# Designing a minibinder against Ani s 1

The target is the major allergen Ani s 1, from the Anisakis simplex complex.

Target sequence: MASMQHFSLAALLLAASICLGDADRTECQLPLDKGTPCTQEGGVKPSVAWWHDDKSGICLSFKYTGCGGNANRFTTIKNCEQHCKMPDRGACALGKKPAEDSNGEQLVCAGMREDKCPNGYQCKMMAFMGLCCPTKEEELFAREYEGVCKSGKPVKMDRGSGWMMTILGKSCDDQFCPEDAKCERGKLFANCCK

Starting binder sequence: QKKRNKKIIKKLKFYLKYLEKNEDKLNSMQLDEFAEYLEFLADDVPNEEMSKQLKKMMKDEFKKGGASVKTLIELIKEMIKILKKQ

In silico complex, binder last:
């Protein structure tokens, strides 16, 4: 049977989610829509934009054509992250489920408790506590998030505050790299190398 | 609620301990997520002057120290100091 202490923690996390209103986030689940080339005056010039990839839980770069598209498009990565990413909602990479104890309660490896993660799991810090996430998927995600280049280094961009982040896209067909960098595709993401 | 600055300061102190404990073991995704969270806190501060102060400090720290765990540690320490002010 679940304890009163476990219920309190779960209720806190659920309350935060409910207060934020998931209905305001439906555009963050729309698929990538690069739009269409503009054939008429009044279109926006093609430029790099960002979309939230619900499968990976992060914002990715693409070249917007200038016309059409959908609401899952942001002119800065910061706006995409602020709109679509929820800092208090923890998730393991690739949608994997955090480890649980024999009662079905999530292990807390950092925070109010310091449970030890089982073999095959590592502690991933979320907004408020650490949860045990599968090591294999976390390491794959982390490696590709950093960017992998056969030669040169992953290109980084300023997210608007002076903090430099790796430029990531879903596919090299999304034409998001600067002209002086070559796009390279991994298993999960594409990045720019120079 | 009375959990305003106290709750935020508790979270920041927890993150500070976590970062200091794991300085050599954090990957770039974790650092980016912490930076995103700190930017969110700065934007979400209701006091306009305090929010502006936090954003300027964050920009200065990121430029000076780059995208590193040490930069985040120093930024969190300064955020706690500001949030404790009356």

All structures here are computer-generated, and their effects on binding are predicted rather than measured.

## Tyr15Trp, Glu36Phe and Phe62Lys

What happens when the binder's Tyr15, Glu36 and Phe62 change together? On the target, Tyr15 touches Met125 and Ala127, Glu36 forms salt bridges with Lys85 and Arg159 beside the like-charged Glu81, and Phe62 covers Ser161, Gly162 and Trp163.

The trial underperforms the starting design in silico. Trp15 loses Met125, Phe36 trades the salt bridges for packing, and Lys62 pairs with target Asp158 but leaves Trp163. Thinner packing around that tryptophan may be the cost, though no swap is isolated.

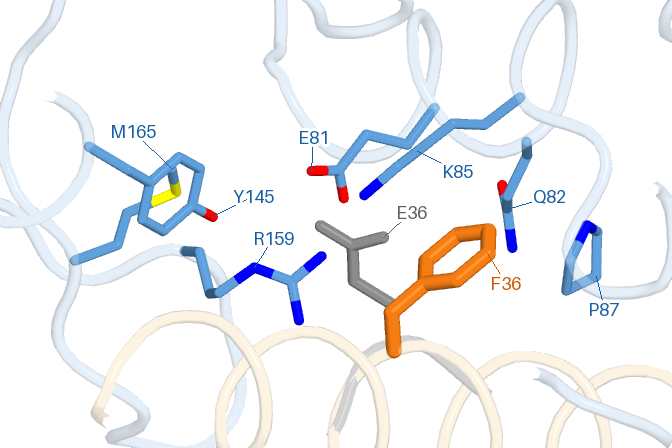
Glu36Phe near target Glu81, Lys85 and Arg159, with the old side chain gray, the new one orange and target residues blue. Each close-up shows one of several predicted models, with close polar atoms joined by dashes; the text counts only contacts that most of the models share.

## Ser28Ala

How does the binder fare with alanine in place of Ser28, which hydrogen-bonds to target Glu146?

It is far more likely to bind, by the model, and becomes the best design so far. Ala28 simply rests against Glu146. Alanine favors helices, so it may steady the start of binder helix 2, but the contacts alone don't explain so large a gain.

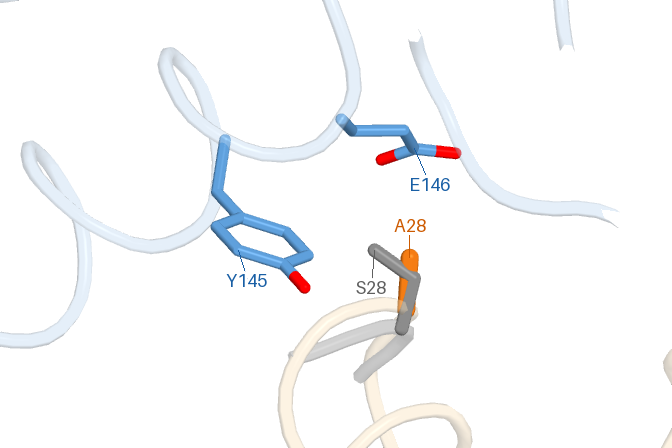
Ser28Ala beside target Tyr145 and Glu146.

## Glu61His

Does histidine make a difference at Glu61, a residue of binder helix 3 with no lasting target contact?

In silico, the trial is level with the best design so far, and Glu61 stays. His61 also sits clear of the target, which probably explains the indifference.

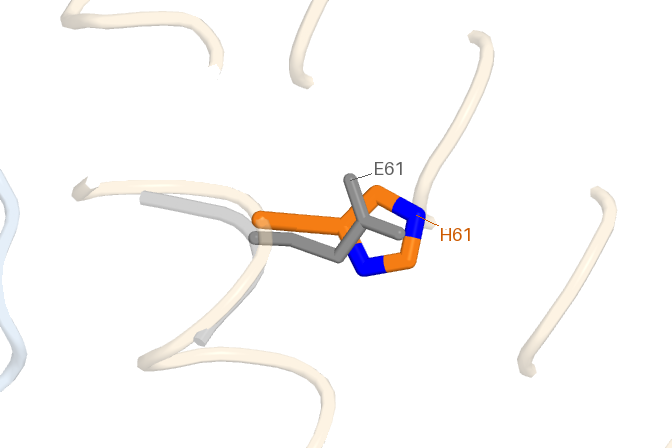
Glu61His, with no target residue near enough to draw.

## Tyr18Ala and Glu36Phe

What comes of pairing these swaps? The binder's Tyr18 lies against target Gly111, Met112 and Met125, while its Glu36 pairs with target Lys85 and presses on Glu81.

The pair outperforms the best design so far in silico, and both swaps carry forward. Ala18 only grazes Met125, but Phe36 lies across target Glu81, Gln82 and Pro87. The binder's Glu33 takes over the bridge to Lys85, and its Phe40 reaches Pro87. Replacing a clash of like charges with packing plausibly helps, although Phe36 also appeared in the unsuccessful first trial and cannot take sole credit.

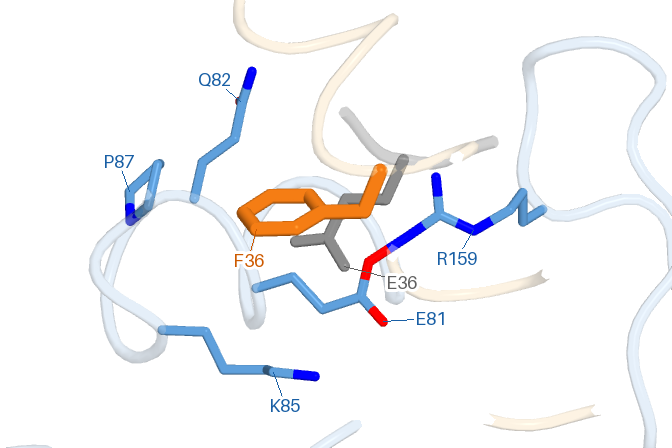
Glu36Phe among target Glu81, Gln82, Lys85 and Pro87.

## Tyr37Met, Phe40Leu and Met58Ile

How do aliphatic side chains serve at these binder positions? Tyr37 touches target Pro87 and Ala127, Phe40 shares Pro87, and Met58 brushes target Ser161.

By the model, this version is far less likely to bind than the best design so far. Met37 and Leu40 keep the old partners, while Ile58 has none. The binder's Glu39 loses its salt bridge to target Arg159 and its hydrogen bond to Ser161. That indirect loss may matter, but it can't be traced to one swap.

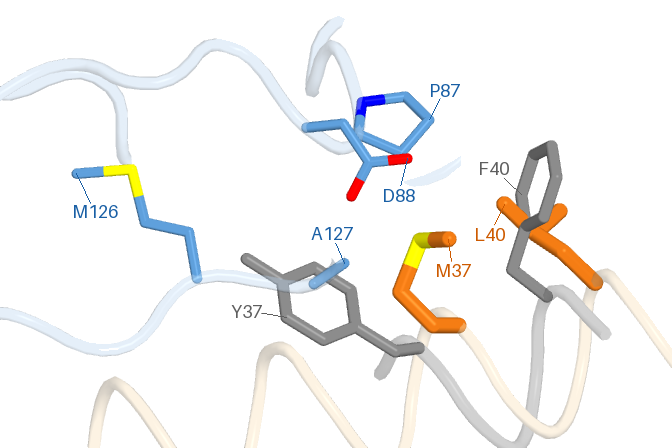
Tyr37Met and Phe40Leu near target Pro87 and Ala127.

## Tyr37Met and Ser68Arg

What if the binder's Tyr37, on target Pro87 and Ala127, changes along with Ser68, a loop residue skimming target Trp163?

This combination underperforms the best design so far in silico. Met37 keeps its partners and adds target Asp88. Arg68 meets Trp163 and hydrogen-bonds to the backbone of target Met164, but approaches the positive Lys156. The binder's Asp43 also loses its salt bridge to target Lys78, a possible contributor.

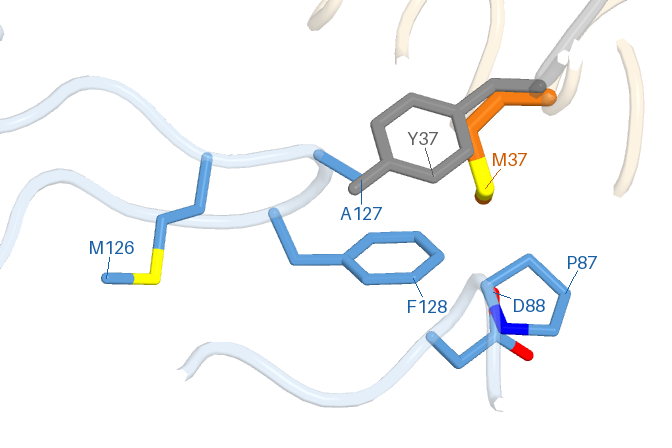
Tyr37Met beside target Pro87, Asp88 and Ala127.

## Asp43Gln

Can neutral glutamine stand in for the binder's Asp43, which forms a salt bridge with target Lys78 and a hydrogen bond with Gln82?

No, it underperforms the best design so far by a wide margin in silico. Gln43 holds neither partner. Since this swap comes alone, the short acidic side chain appears to be an important anchor for this end of binder helix 2.

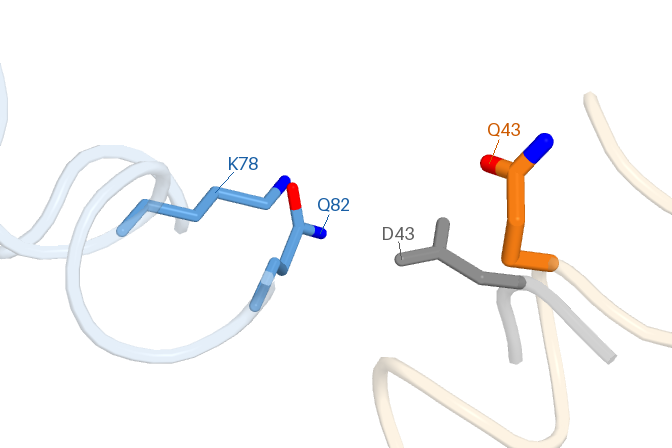
Asp43Gln facing target Lys78 and Gln82.

## Phe36Lys and Phe62Tyr

What do more polar replacements do here? The binder's Phe36 covers target Glu81, Gln82 and Pro87, and its Phe62 covers target Ser161, Gly162 and Trp163.

The model makes this design less likely to bind than the best design so far. Tyr62 keeps the same partners, while Lys36 pairs with Glu81 but sits near the like-charged target Arg159. The binder shifts, and its Glu33 lets go of target Lys85. With both charges nearby, position 36 may suit a neutral ring better, though Tyr62 could share the blame.

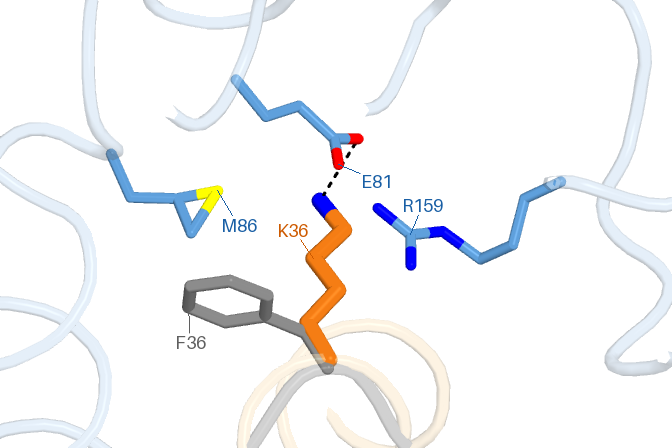
Phe36Lys near target Glu81 and Arg159, with the old binder laid onto the new pose.

## Tyr37Glu

What does an acid do in place of the binder's Tyr37, which rests on target Pro87 and Ala127?

The swap ties with the best design so far in silico and is not kept. Glu37 stays on Pro87 and exchanges Ala127 for target Asp88. The aromatic ring seems dispensable here.

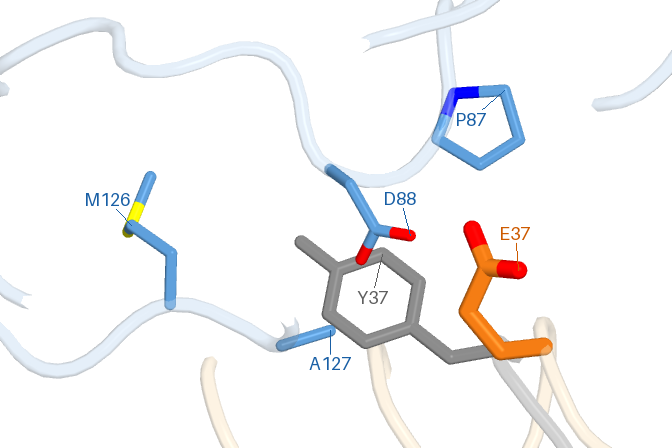
Tyr37Glu near target Pro87, Asp88 and Ala127.

## Lys59Asp

How does reversing the charge play out at the binder's Lys59, which leans on target Ser161?

Binding becomes less likely than for the best design so far, by the model. Asp59 still touches Ser161, but contacts rearrange elsewhere. Despite some gains, the binder's Leu31 leaves target Trp163 and its Phe36 leaves Gln82. Aspartate is a poor helix former and may unsettle binder helix 3 and its neighbors.

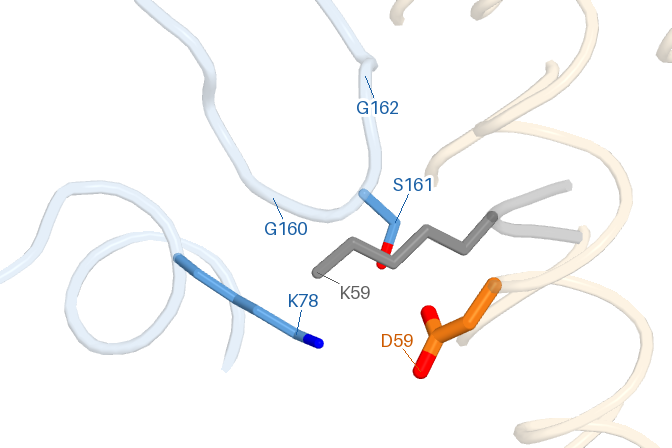
Lys59Asp beside target Gly160, Ser161 and Gly162.

## Glu33Tyr, Glu39Asn and Ala67Arg

What follows from replacing two acids and a small loop residue? The binder's Glu33 pairs with target Lys85, its Glu39 holds target Arg159 and Ser161, and its Ala67 sits against target Trp163.

In silico, the trial heavily underperforms the best design so far. The model cannot place the binder reliably, so there are no new contacts to read. Removing the salt bridges or crowding Trp163 could each be responsible.

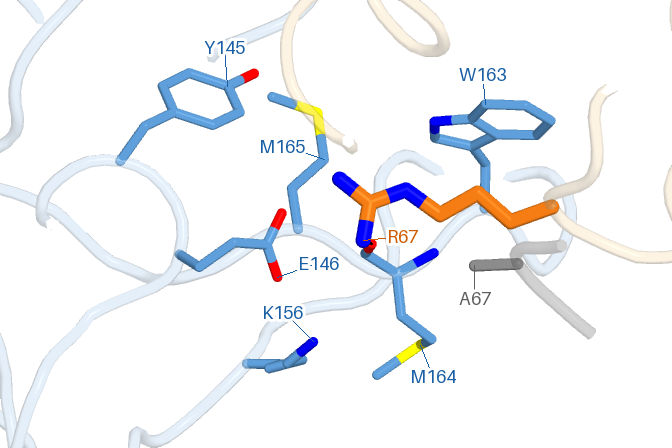
Ala67Arg with target Lys156, Trp163 and Met164.

## Ser68Arg

What does arginine do by itself at the binder's Ser68, which only just reaches target Trp163?

It leaves the design less likely to bind, by the model, than the best design so far. Arg68 finds no stable partner, and the binder's Asn27 slips off target Ala142. The contacts offer little explanation, but this swap could account for the earlier decline when it accompanied Tyr37Met.

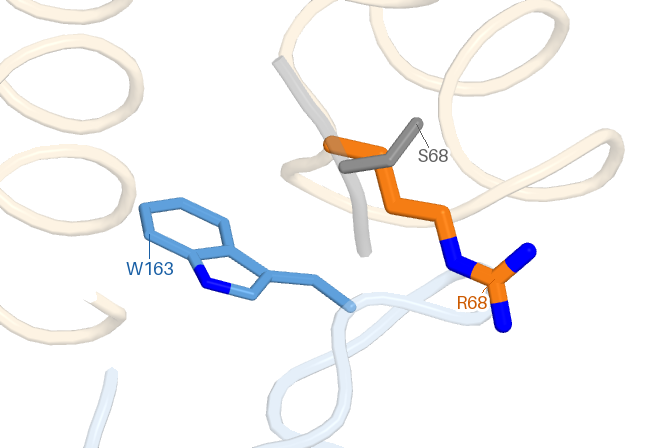
Ser68Arg near target Trp163.

## Phe36Asn, Phe62Ser and Ala67Gly

How do smaller side chains perform? The binder's Phe36 spans target Glu81, Gln82 and Pro87, its Phe62 spans target Ser161 to Trp163, and its Ala67 also touches Trp163.

They underperform the best design so far in silico. The binder moves, and Asn36 hydrogen-bonds to target Gln82 and Arg159. Ser62 keeps only Gly162, and Gly67 scarcely meets Trp163. The new polar bonds probably fail to repay the lost nonpolar packing.

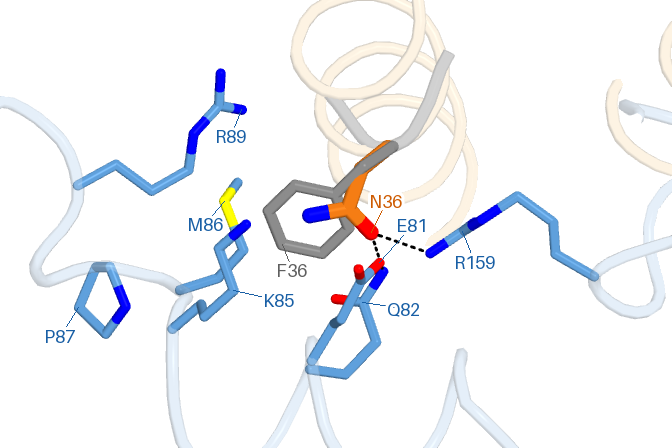
Phe36Asn among target Glu81, Gln82, Pro87 and Arg159.

## Phe40Lys, Lys59Asp and Ser68Arg

What is the joint effect of these charged replacements? The binder's Phe40 touches target Pro87, its Lys59 touches target Ser161, and its Ser68 grazes target Trp163.

The result is much less likely to bind than the best design so far, by the model. Lys40 and Arg68 touch the same partners, Asp59 barely reaches Ser161, and the binder's Asp43 loses target Lys78. Lys59Asp and Ser68Arg each hurt alone, so their costs may add up.

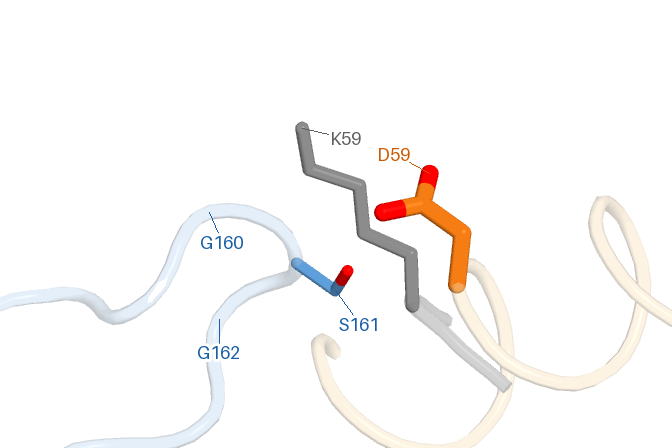
Lys59Asp near target Gly160, Ser161 and Gly162.

## Phe14Met, Met29Tyr and Tyr37Met

What happens when aromatic residues and methionines are exchanged? The binder's Phe14 meets target Ala127 and Phe128, its Met29 meets target Phe141 and Tyr145, and its Tyr37 meets target Pro87 and Ala127.

This trial outperforms the best design so far in silico, and all three swaps are kept. Met14 retains only Phe128, and Met37 keeps both partners. Tyr29 holds the target's aromatic pair and extends to its Ile58, while the binder's Asn22 gains target Met125. Fuller coverage of a hydrophobic patch by Tyr29 is a plausible reason, though untested alone.

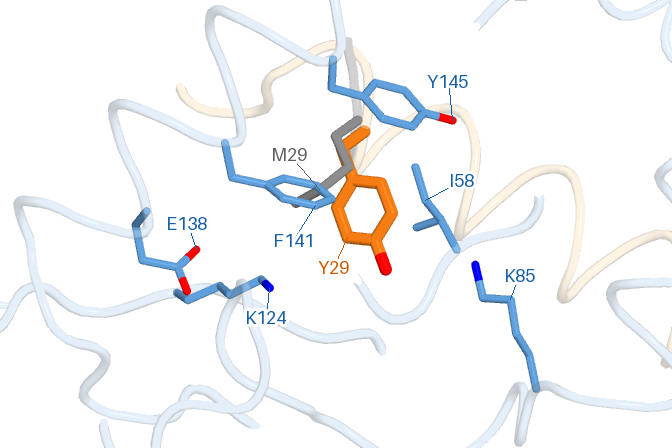
Met29Tyr among target Ile58, Phe141 and Tyr145.

## Lys59Asp on the updated binder

How does aspartate behave in this new setting, where the binder's Lys59 still rests on target Ser161?

Again it underperforms the best design so far in silico. Asp59 adds a hydrogen bond to Ser161, yet the binder's Leu31, Phe36 and Tyr29 lose target Trp163, Gln82 and Ile58, respectively. The recurring losses at Leu31 and Phe36 suggest that the swap disturbs packing well beyond its own site.

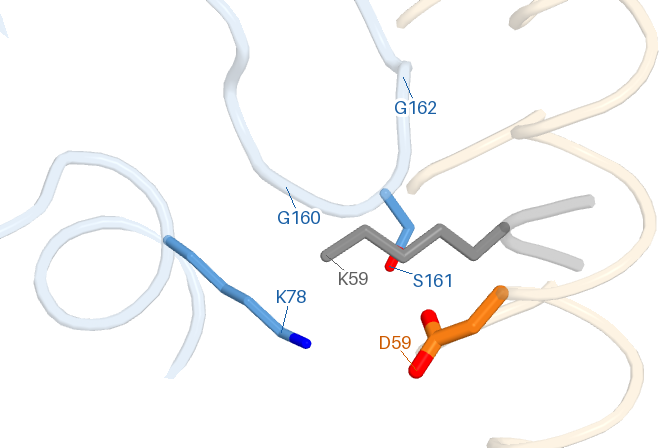
Lys59Asp next to target Ser161 and Gly162.

## Phe40Lys

What does lysine alone do at the binder's Phe40, which lies on target Pro87?

By the model, the design is about as likely to bind as the best design so far, and Phe40 stays. Lys40 makes no consistent target contact. The ring's contribution seems small, perhaps because the binder's Phe36 and Met37 also cover Pro87.

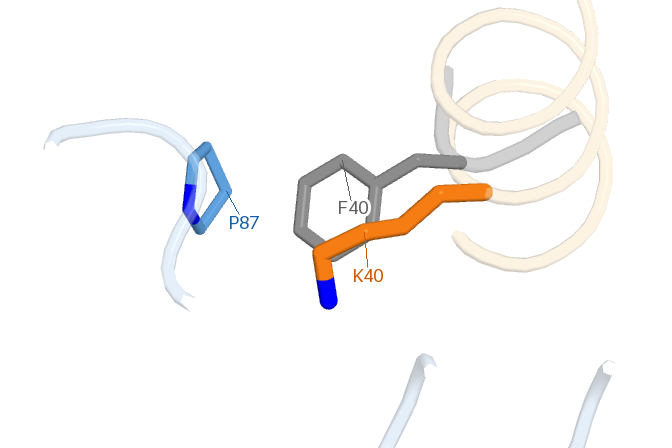
Phe40Lys near target Pro87.

## The final design

The overall best carries Phe14Met, Tyr18Ala, Ser28Ala, Met29Tyr, Glu36Phe and Tyr37Met. It far outperforms the starting design in silico, and the model is confident of its interface.

Final sequence: QKKRNKKIIKKLKMYLKALEKNEDKLNAYQLDEFAFMLEFLADDVPNEEMSKQLKKMMKDEFKKGGASVKTLIELIKEMIKILKKQ

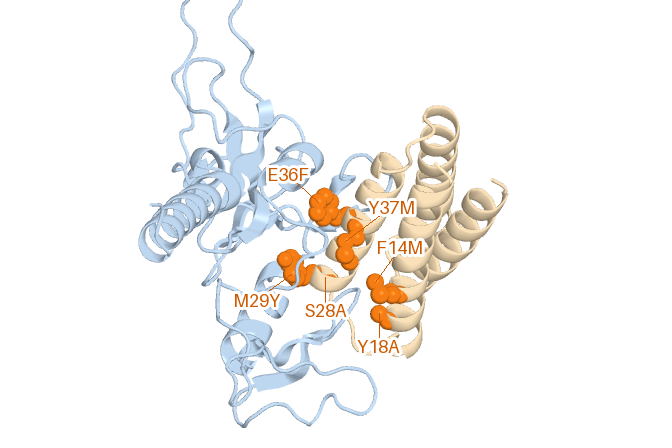
The final complex, with the target pale blue, the binder pale orange and the side chains that differ from the start as orange spheres.

## What does this target want from a binder?

The predictions favor an interface built around binder helix 2, with alanine at 28 against target Glu146 and an acid at 43 facing target Lys78 and Gln82. Single swaps support both choices.

Combined swaps suggest aromatic rings at binder position 29, against target Ile58, Phe141 and Tyr145, and at 36, across target Glu81, Gln82 and Pro87. The modelled complex also surrounds target Trp163 with the binder's nonpolar Leu31, Ala35, Phe62, Ala67 and Leu72. The binder's Asp32 hydrogen-bonds to target Tyr145 and Trp163, while its Glu33 and Glu39 pair with target Lys85 and Arg159, though none of these acids is tested alone.

Binder positions 37, 40 and 61 tolerate the single swaps tried there. The predictions disfavor glutamine at 43, aspartate at 59 and arginine at 68, and less directly they argue against thinning the packing around target Trp163 or removing the acids at binder positions 33 and 39.